# Tuning a minibinder against an HTH marR-type domain-containing protein

Our target is an HTH marR-type domain-containing protein.

Target sequence: MHYSERLLGYVKRAEQTTQAAKERVLREFAMTPAQQSALAVLSDHDGITAAELARRCAVTPQTMNSTLGRLEQRGLIERRPHPLHGTLIEIRLTAEGAELFARADARVAHLDERLARPLSAQEVATLKTLLDKVAEAARSEPEGS

Starting binder sequence: SNEEMIETLLRPIRRMLRALNEADDEAARRNRHGGGNKEAEERAYEARRAMRRFLRALLRALA

Folding the sequences together gives this model.
Amino acid sequence: MHYSERLLGYVKRAEQTTQAAKERVLREFAMTPAQQSALAVLSDHDGITAAELARRCAVTPQTMNSTLGRLEQRGLIERRPHPLHGTLIEIRLTAEGAELFARADARVAHLDERLARPLSAQEVATLKTLLDKVAEAARSEPEGS
Amino acid sequence: SNEEMIETLLRPIRRMLRALNEADDEAARRNRHGGGNKEAEERAYEARRAMRRFLRALLRALA
Repeated sequence: MHYSERLLGYVKRAEQTTQAAKERVLREFAMTPAQQSALAVLSDHDGITAAELARRCAVTPQTMNSTLGRLEQRGLIERRPHPLHGTLIEIRLTAEGAELFARADARVAHLDERLARPLSAQEVATLKTLLDKVAEAARSEPEGS
Repeated sequence: SNEEMIETLLRPIRRMLRALNEADDEAARRNRHGGGNKEAEERAYEARRAMRRFLRALLRALA
């Protein structure tokens, strides 16, 4: 089997092409994928630390600190001491950040709908299940050799 | 217009989000002076977190 016909080849091309489409949509909002990911987690998990945010976004603490600095500069997040545990610093969306994320997410959802349009609802559900199986198999591989 | 209607709905949501953050600031000031009912403050903090999550869900629905 030619390497481009392997399962890995299909996954790579799908990820690359869909990511490029998502980046084009996010450009309207001056938003990078890293910024979008951080805002998405903050939209779901009010008042978490930068360390927890980095873990959820699967990036290093240094990378997250850089991303948060840019978001704070844009007024999209803020750092606040925990009201009851003052040594703990929480990261929160501002109203502006929540609104920008909501608009960007709506545009990504429209893109997602267009990408799914050639597929039936059953095909979408099956594809999600199959991709989850592949991802689990990949996570089960040894990290080192 | 549709944009004007959406903006009219967004203004109170923005105001509420800012007010919830200001309430956390007031709670932090109270807590720095020590004392108070920690259980009641924790419940109020969690209620504000839940309300912020709800308001964000409304923003997503309007977008």

Every structure and outcome here is a computed prediction, with nothing measured in a lab.

## Asp24Glu

We begin with Asp24Glu, in the binder's first helix, and the modelled interface improves greatly. The aspartate rests against the target's Pro83 and forms a salt bridge with its Arg92. The longer glutamate still touches Arg92, but loses the bridge and sits near the target's similarly charged Glu90. Binder Asn21, meanwhile, trades a hydrogen bond with target Arg80 for one to the backbone of target Leu93. These contacts do not readily explain so large a gain. The variant becomes our working design.

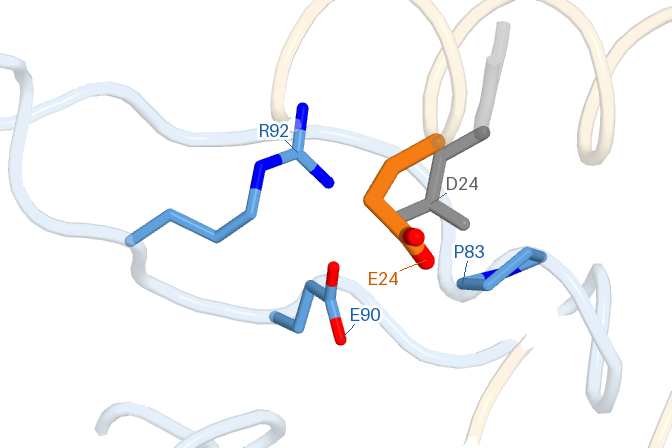
Asp24Glu beside target Pro83, Glu90 and Arg92, with the old side chain gray, the new one orange and target residues blue. Throughout, dashed lines are the polar contacts of just the one model drawn; the discussion ignores those that don't recur across predictions.

## Asp25Gln and Ala27Tyr

With Asp25Gln and Ala27Tyr, predicted binding is much weaker, and the binder cannot be placed reliably. Asp25 forms salt bridges with the target's Arg80 and Arg92, which neutral glutamine cannot do. Ala27 only grazes target Pro83, and tyrosine adds considerable bulk there. Either mutation could be responsible.

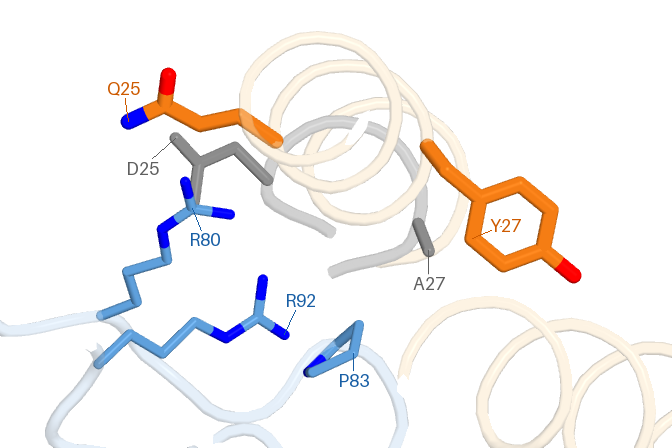
Asp25Gln and Ala27Tyr with target Arg80, Pro83 and Arg92.

## Asp25Pro, Asn31Leu, Glu42Leu and Arg56Ile

Combine Asp25Pro, Asn31Leu, Glu42Leu and Arg56Ile, and the modelled interface deteriorates sharply. The new hydrophobic side chains all find target partners: Leu31 meets Pro83, Leu42 meets Leu84, and Ile56 meets Ser43, Asp46 and Leu93. But the salt bridges from binder positions 25 and 56 disappear, and proline may distort the first helix. We cannot separate these effects.

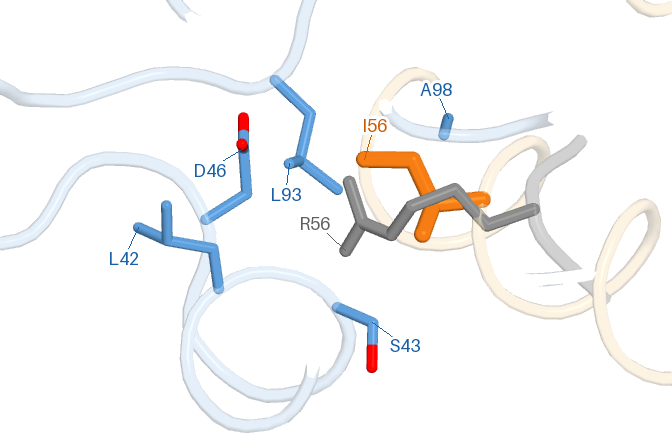
Arg56Ile among target Ser43, Asp46, Leu93 and Ala98.

## Asn21Glu and Glu42Phe

Next come Asn21Glu and Glu42Phe, and the modelled interaction gets far weaker, with no dependable arrangement of the complex. Asn21 hydrogen-bonds to the target's Glu78 and Leu93 backbone. Glutamate lacks the amide's donor group and may repel Glu78. Phenylalanine might also fit poorly where Glu42 meets target Leu84.

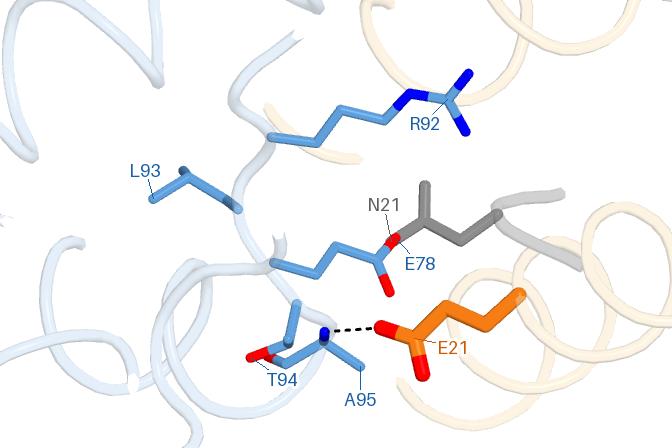
Asn21Glu near target Glu78, Arg92 and Leu93.

## Leu10Asn, Arg18Tyr, Glu42Asp and Ala63Ile

For Leu10Asn, Arg18Tyr, Glu42Asp and Ala63Ile together, predicted binding is much weaker. Tyr18 replaces a salt bridge to target Glu96 with a hydrogen bond, the shorter Asp42 hardly reaches target Leu84, and Asn10 makes no lasting contact. At the binder's tip, Ile63 adds contact with target Glu99, apparently too little to compensate.

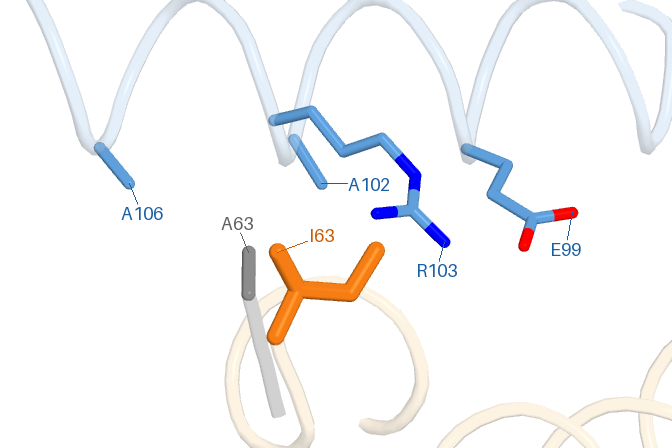
Ala63Ile beside target Glu99, Ala102 and Arg103.

## Asn31Ile

On its own, Asn31Ile makes the modelled interaction weaker. Asparagine donates a hydrogen bond to the backbone of target Pro83, whereas isoleucine simply lies against that proline and the neighboring Leu84. In this design, the added nonpolar contact seems not to repay the lost bond.

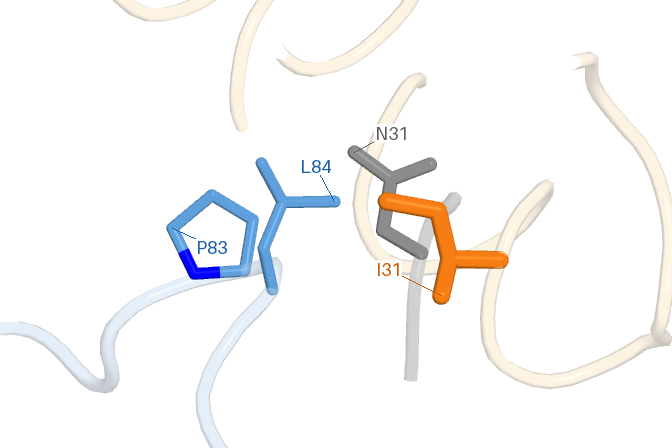
Asn31Ile with target Pro83 and Leu84.

## Tyr45Lys

In the second helix, Tyr45Lys makes the modelled interface deteriorate severely, leaving the binder's position uncertain. The tyrosine lies against a target loop containing His82, Pro83 and Leu84. A flexible, charged lysine probably cannot stand in for that broad ring.

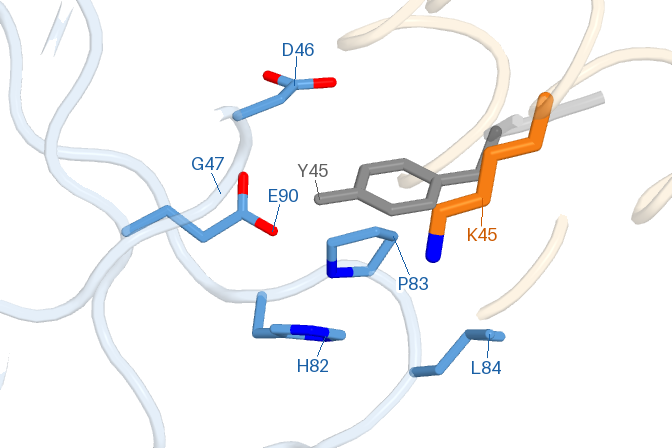
Tyr45Lys with target His82, Pro83, Leu84 and Glu90.

## Glu24Ala, Asp25Asn, Glu42Asp and Arg49Tyr

Now take Glu24Ala, Asp25Asn, Glu42Asp and Arg49Tyr: predicted binding is far weaker, and no convincing complex emerges. The first two remove negative charge facing the target's Arg80 and Arg92, a plausible cost. The others alter side chains touching target Leu84 and Asp46, so the cause stays open.

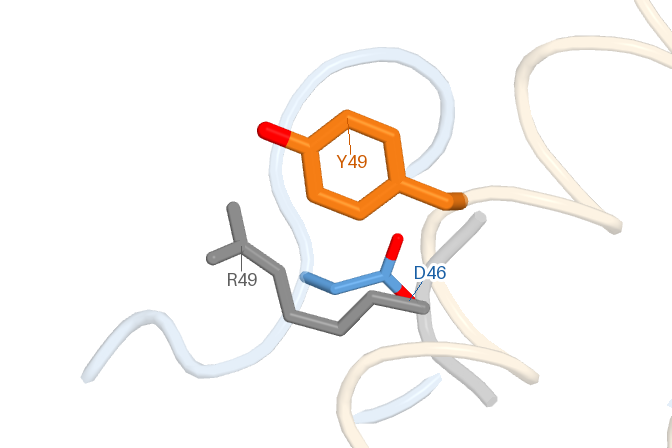
Arg49Tyr near target Asp46, with the variant laid onto the working design's pose.

## Asn21Phe, Glu24Arg, Ala27Arg and Arg49Ile

Under Asn21Phe, Glu24Arg, Ala27Arg and Arg49Ile, the modelled interaction gets much weaker, again without a trustworthy placement. Phenylalanine cannot make the side-chain hydrogen bonds of Asn21, and Arg24 would bring positive charge toward target Arg92. Both are reasonable suspects, though neither is tested alone.

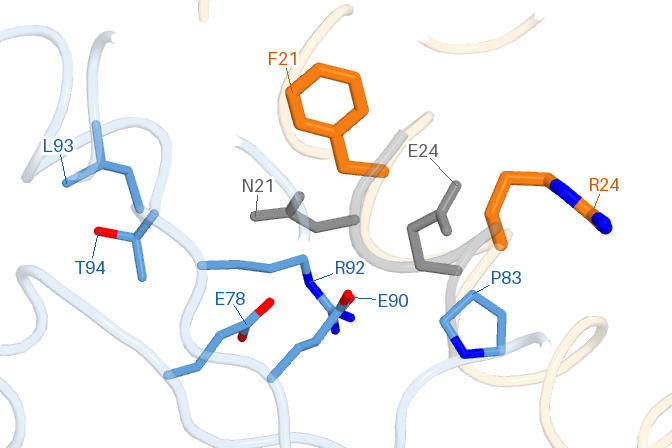
Asn21Phe and Glu24Arg overlaid on the working design's pose, near target Glu78, Glu90, Arg92 and Leu93.

## Arg14Tyr and Leu59Ala

Pairing Arg14Tyr with Leu59Ala leaves predicted binding far weaker and the docking unresolved. Both positions face one target helix, where Arg14 forms a salt bridge with target Glu99, and Leu59 covers target Ala98 and Glu99. Removing charge and bulk together may loosen that whole patch.

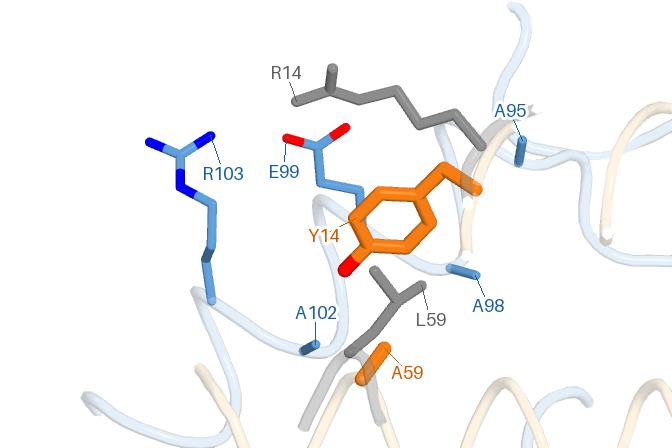
Arg14Tyr and Leu59Ala beside target Ala98, Glu99 and Arg103.

## Tyr45Leu

With Tyr45Leu, the modelled interface deteriorates markedly. Leucine still touches the target's Pro83 and Leu84 but loses its His82. Taken with the lysine variant, this suggests that the site needs tyrosine's reach and shape, and that hydrophobicity alone is insufficient.

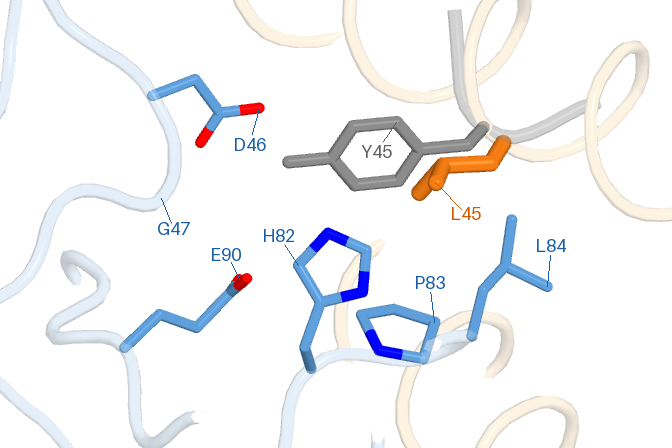
Tyr45Leu with target His82, Pro83, Leu84 and Glu90.

## Arg14Tyr

Here is Arg14Tyr by itself, and the modelled interaction gets much weaker. Tyrosine settles against the target's Ala95 and hydrogen-bonds to its Glu96, but the salt bridge to target Glu99 is gone. That charge pair appears to be worth more than the replacement contacts.

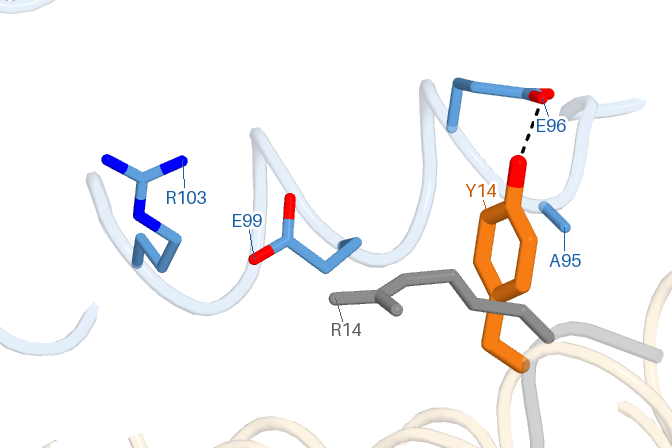
Arg14Tyr among target Ala95, Glu96, Glu99 and Arg103.

## Glu41His and Tyr45Phe

Glu41His and Tyr45Phe together give much weaker predicted binding. Position 41 only brushes target Leu84 before and after, and phenylalanine keeps the ring's contacts with the target loop. The missing hydroxyl may matter, as may a lost hydrogen bond between binder Asn21 and target Glu78, but the contacts offer no clear explanation.

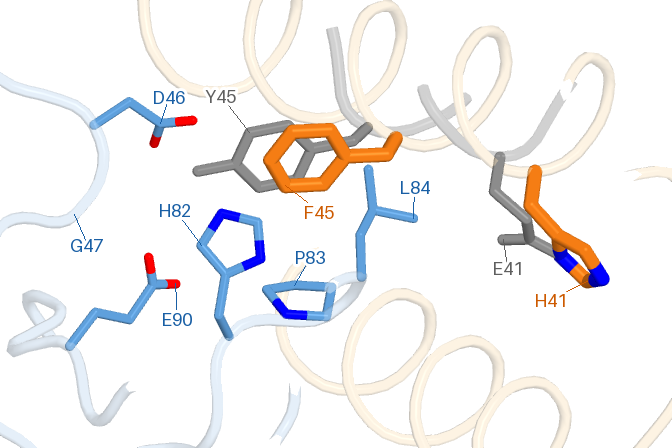
Tyr45Phe and Glu41His with target His82, Pro83, Leu84 and Glu90.

## Arg52Lys and Leu59Val

When Arg52Lys and Leu59Val enter the second helix, the modelled interface improves. Lysine preserves the salt bridge to target Asp46, while the smaller valine keeps target Glu99 and lets go of Ala98. Elsewhere, the binder's Tyr45 and Arg49 gain hydrogen bonds to the target's Glu90 and Asp46 backbone, respectively. Perhaps the helix seats better, though neither mutation can take sole credit. Both join the working design.

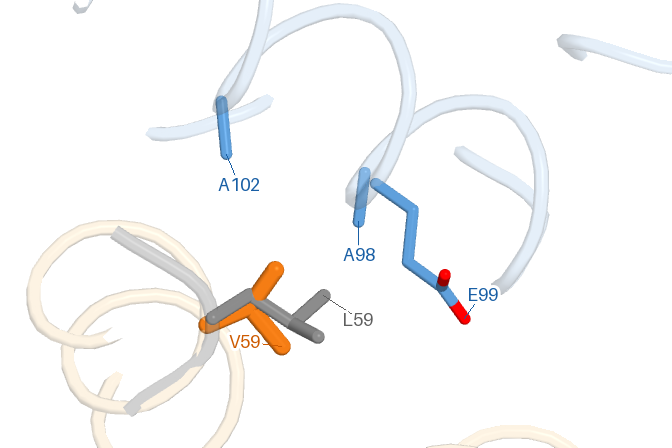
Leu59Val beside target Ala98, Glu99 and Ala102.

## Glu24Tyr, Asp25Ser, Arg49Asn and Arg60Gln

Add Glu24Tyr, Asp25Ser, Arg49Asn and Arg60Gln, and the modelled interaction gets far weaker, with no reliable binding geometry. Once more, the acidic pair facing the target's Arg80 and Arg92 is removed. The binder also gives up arginines that hydrogen-bond to target Asp46 and Ser43, so the damage may span both helices.

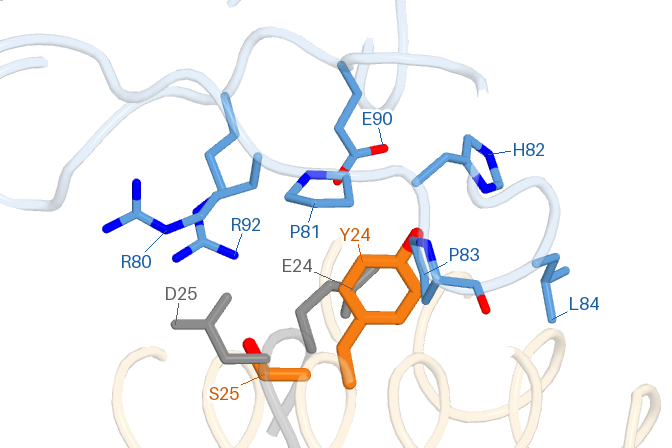
Glu24Tyr and Asp25Ser superimposed on the working design's pose, near target Arg80, Glu90 and Arg92.

## Leu10Arg and Glu41Asn

Leu10Arg and Glu41Asn leave predicted binding essentially unchanged. Old and new side chains alike only skim the target, position 10 at its Glu99 and position 41 at its Leu84, which probably explains the tolerance. Binder Tyr45 loses its hydrogen bond to target Glu90 without evident cost. We keep the working design as it is.

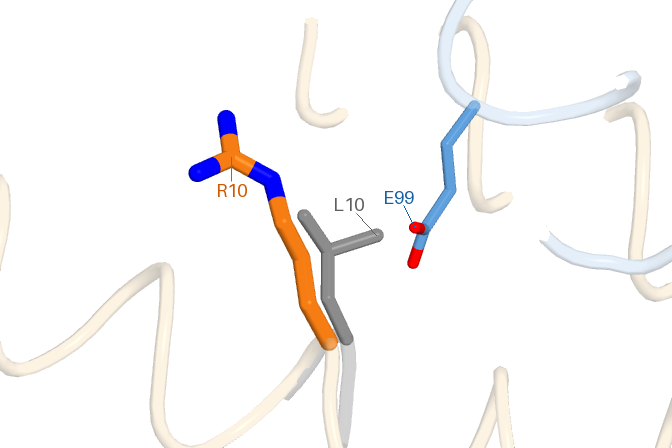
Leu10Arg near target Glu99.

## Arg14Tyr in the design with Lys52 and Val59

Arg14Tyr returns in the updated working design, and the modelled interface again deteriorates sharply. This time the ring lies against the target's Ala95 and Glu99, but it cannot pair with the glutamate's charge. Seeing that loss in both settings strengthens the case for the salt bridge.

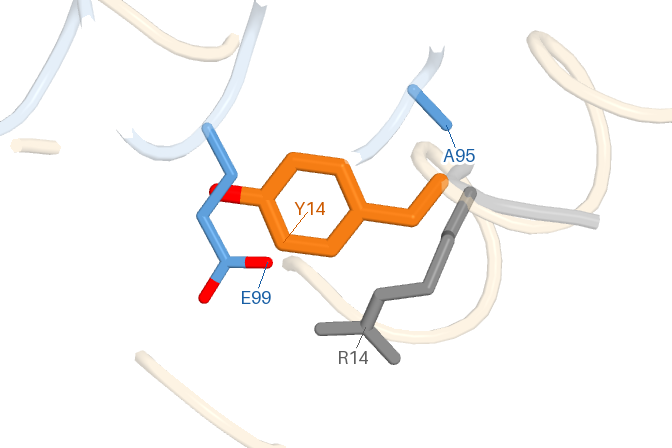
Arg14Tyr with target Ala95 and Glu99.

## Leu10Arg, Asn31Ile, Arg53Gln and Arg56Ile

With Leu10Arg, Asn31Ile, Arg53Gln and Arg56Ile, predicted binding is stronger. Where Arg53 scarcely meets the target, glutamine hydrogen-bonds to the target backbone at Ser43, Asp44 and Asp46, a job suited to an amide that both donates and accepts. Ile56 gives up the salt bridge to target Asp46 and nestles against target Ser43 and Leu93. Nearby, binder Lys52 gains a hydrogen bond to the Leu93 backbone, and binder Arg60 a salt bridge to target Asp44.

Arg10 stays peripheral, and Ile31 repeats a trade that was unfavorable alone. That makes Gln53 an attractive explanation, but no variant isolates it. All four mutations are carried forward.

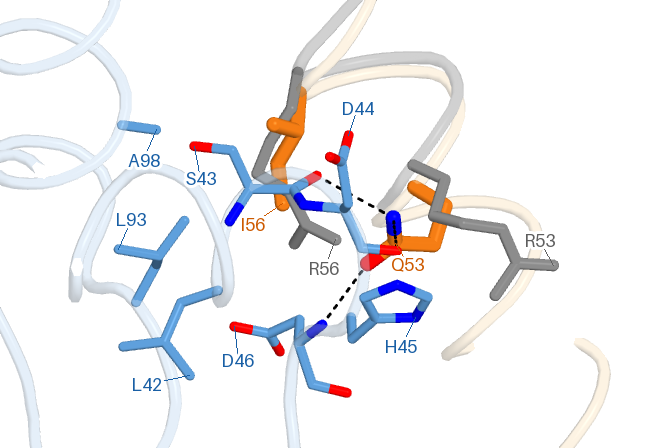
Arg56Ile and Arg53Gln among target Ser43, Asp44, Asp46 and Leu93.

## The final design

The best design carries Leu10Arg, Asp24Glu, Asn31Ile, Arg52Lys, Arg53Gln, Arg56Ile and Leu59Val. Its predicted binding is far stronger than that of the starting binder, and its interface is modelled with confidence.

Final sequence: SNEEMIETLRRPIRRMLRALNEAEDEAARRIRHGGGNKEAEERAYEARRAMKQFLIALVRALA

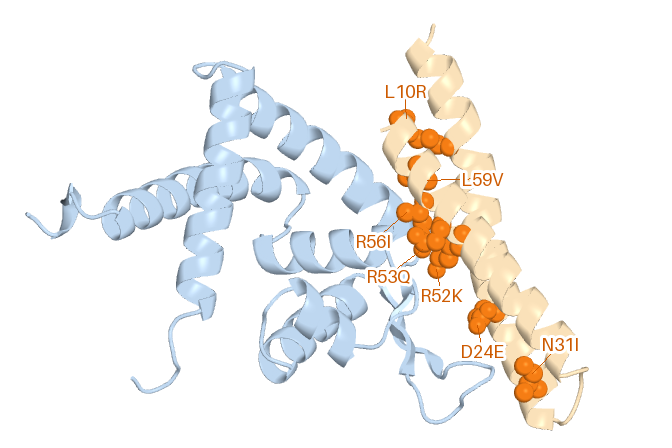
The whole final complex, with the target pale blue, the binder pale orange and side chains that differ from the start as orange spheres.

## What this target wants from a binder

Along the binder's first helix, the predictions favor matched charges: Arg14 and Arg18 facing the target's Glu99 and Glu96, and Asp25 facing its Arg80 and Arg92. Of these, only Arg14 is tested alone. They also favor a hydrogen-bonding amide at position 21, and strongly prefer glutamate to aspartate at 24, for reasons the contacts leave unclear.

Along the second helix, they favor Tyr45 against the target loop from His82 to Leu84. The best combination also has a positive side chain at 52 for target Asp46, an amide at 53 for the neighboring target backbone, branched hydrophobic residues at 56 and 59, and Arg60 paired with the target's Asp44 and Asp105. Binder positions 10 and 41 appear more forgiving.

The predictions argue against exchanging the binder's Arg14 for tyrosine, replacing its Tyr45, or stripping acidic charge from positions 24 and 25, although that last evidence comes from combined mutations. They also counsel care in trading a polar bond for extra hydrophobic contact, which is unfavorable in the single mutations here and accompanies a gain only alongside new polar contacts.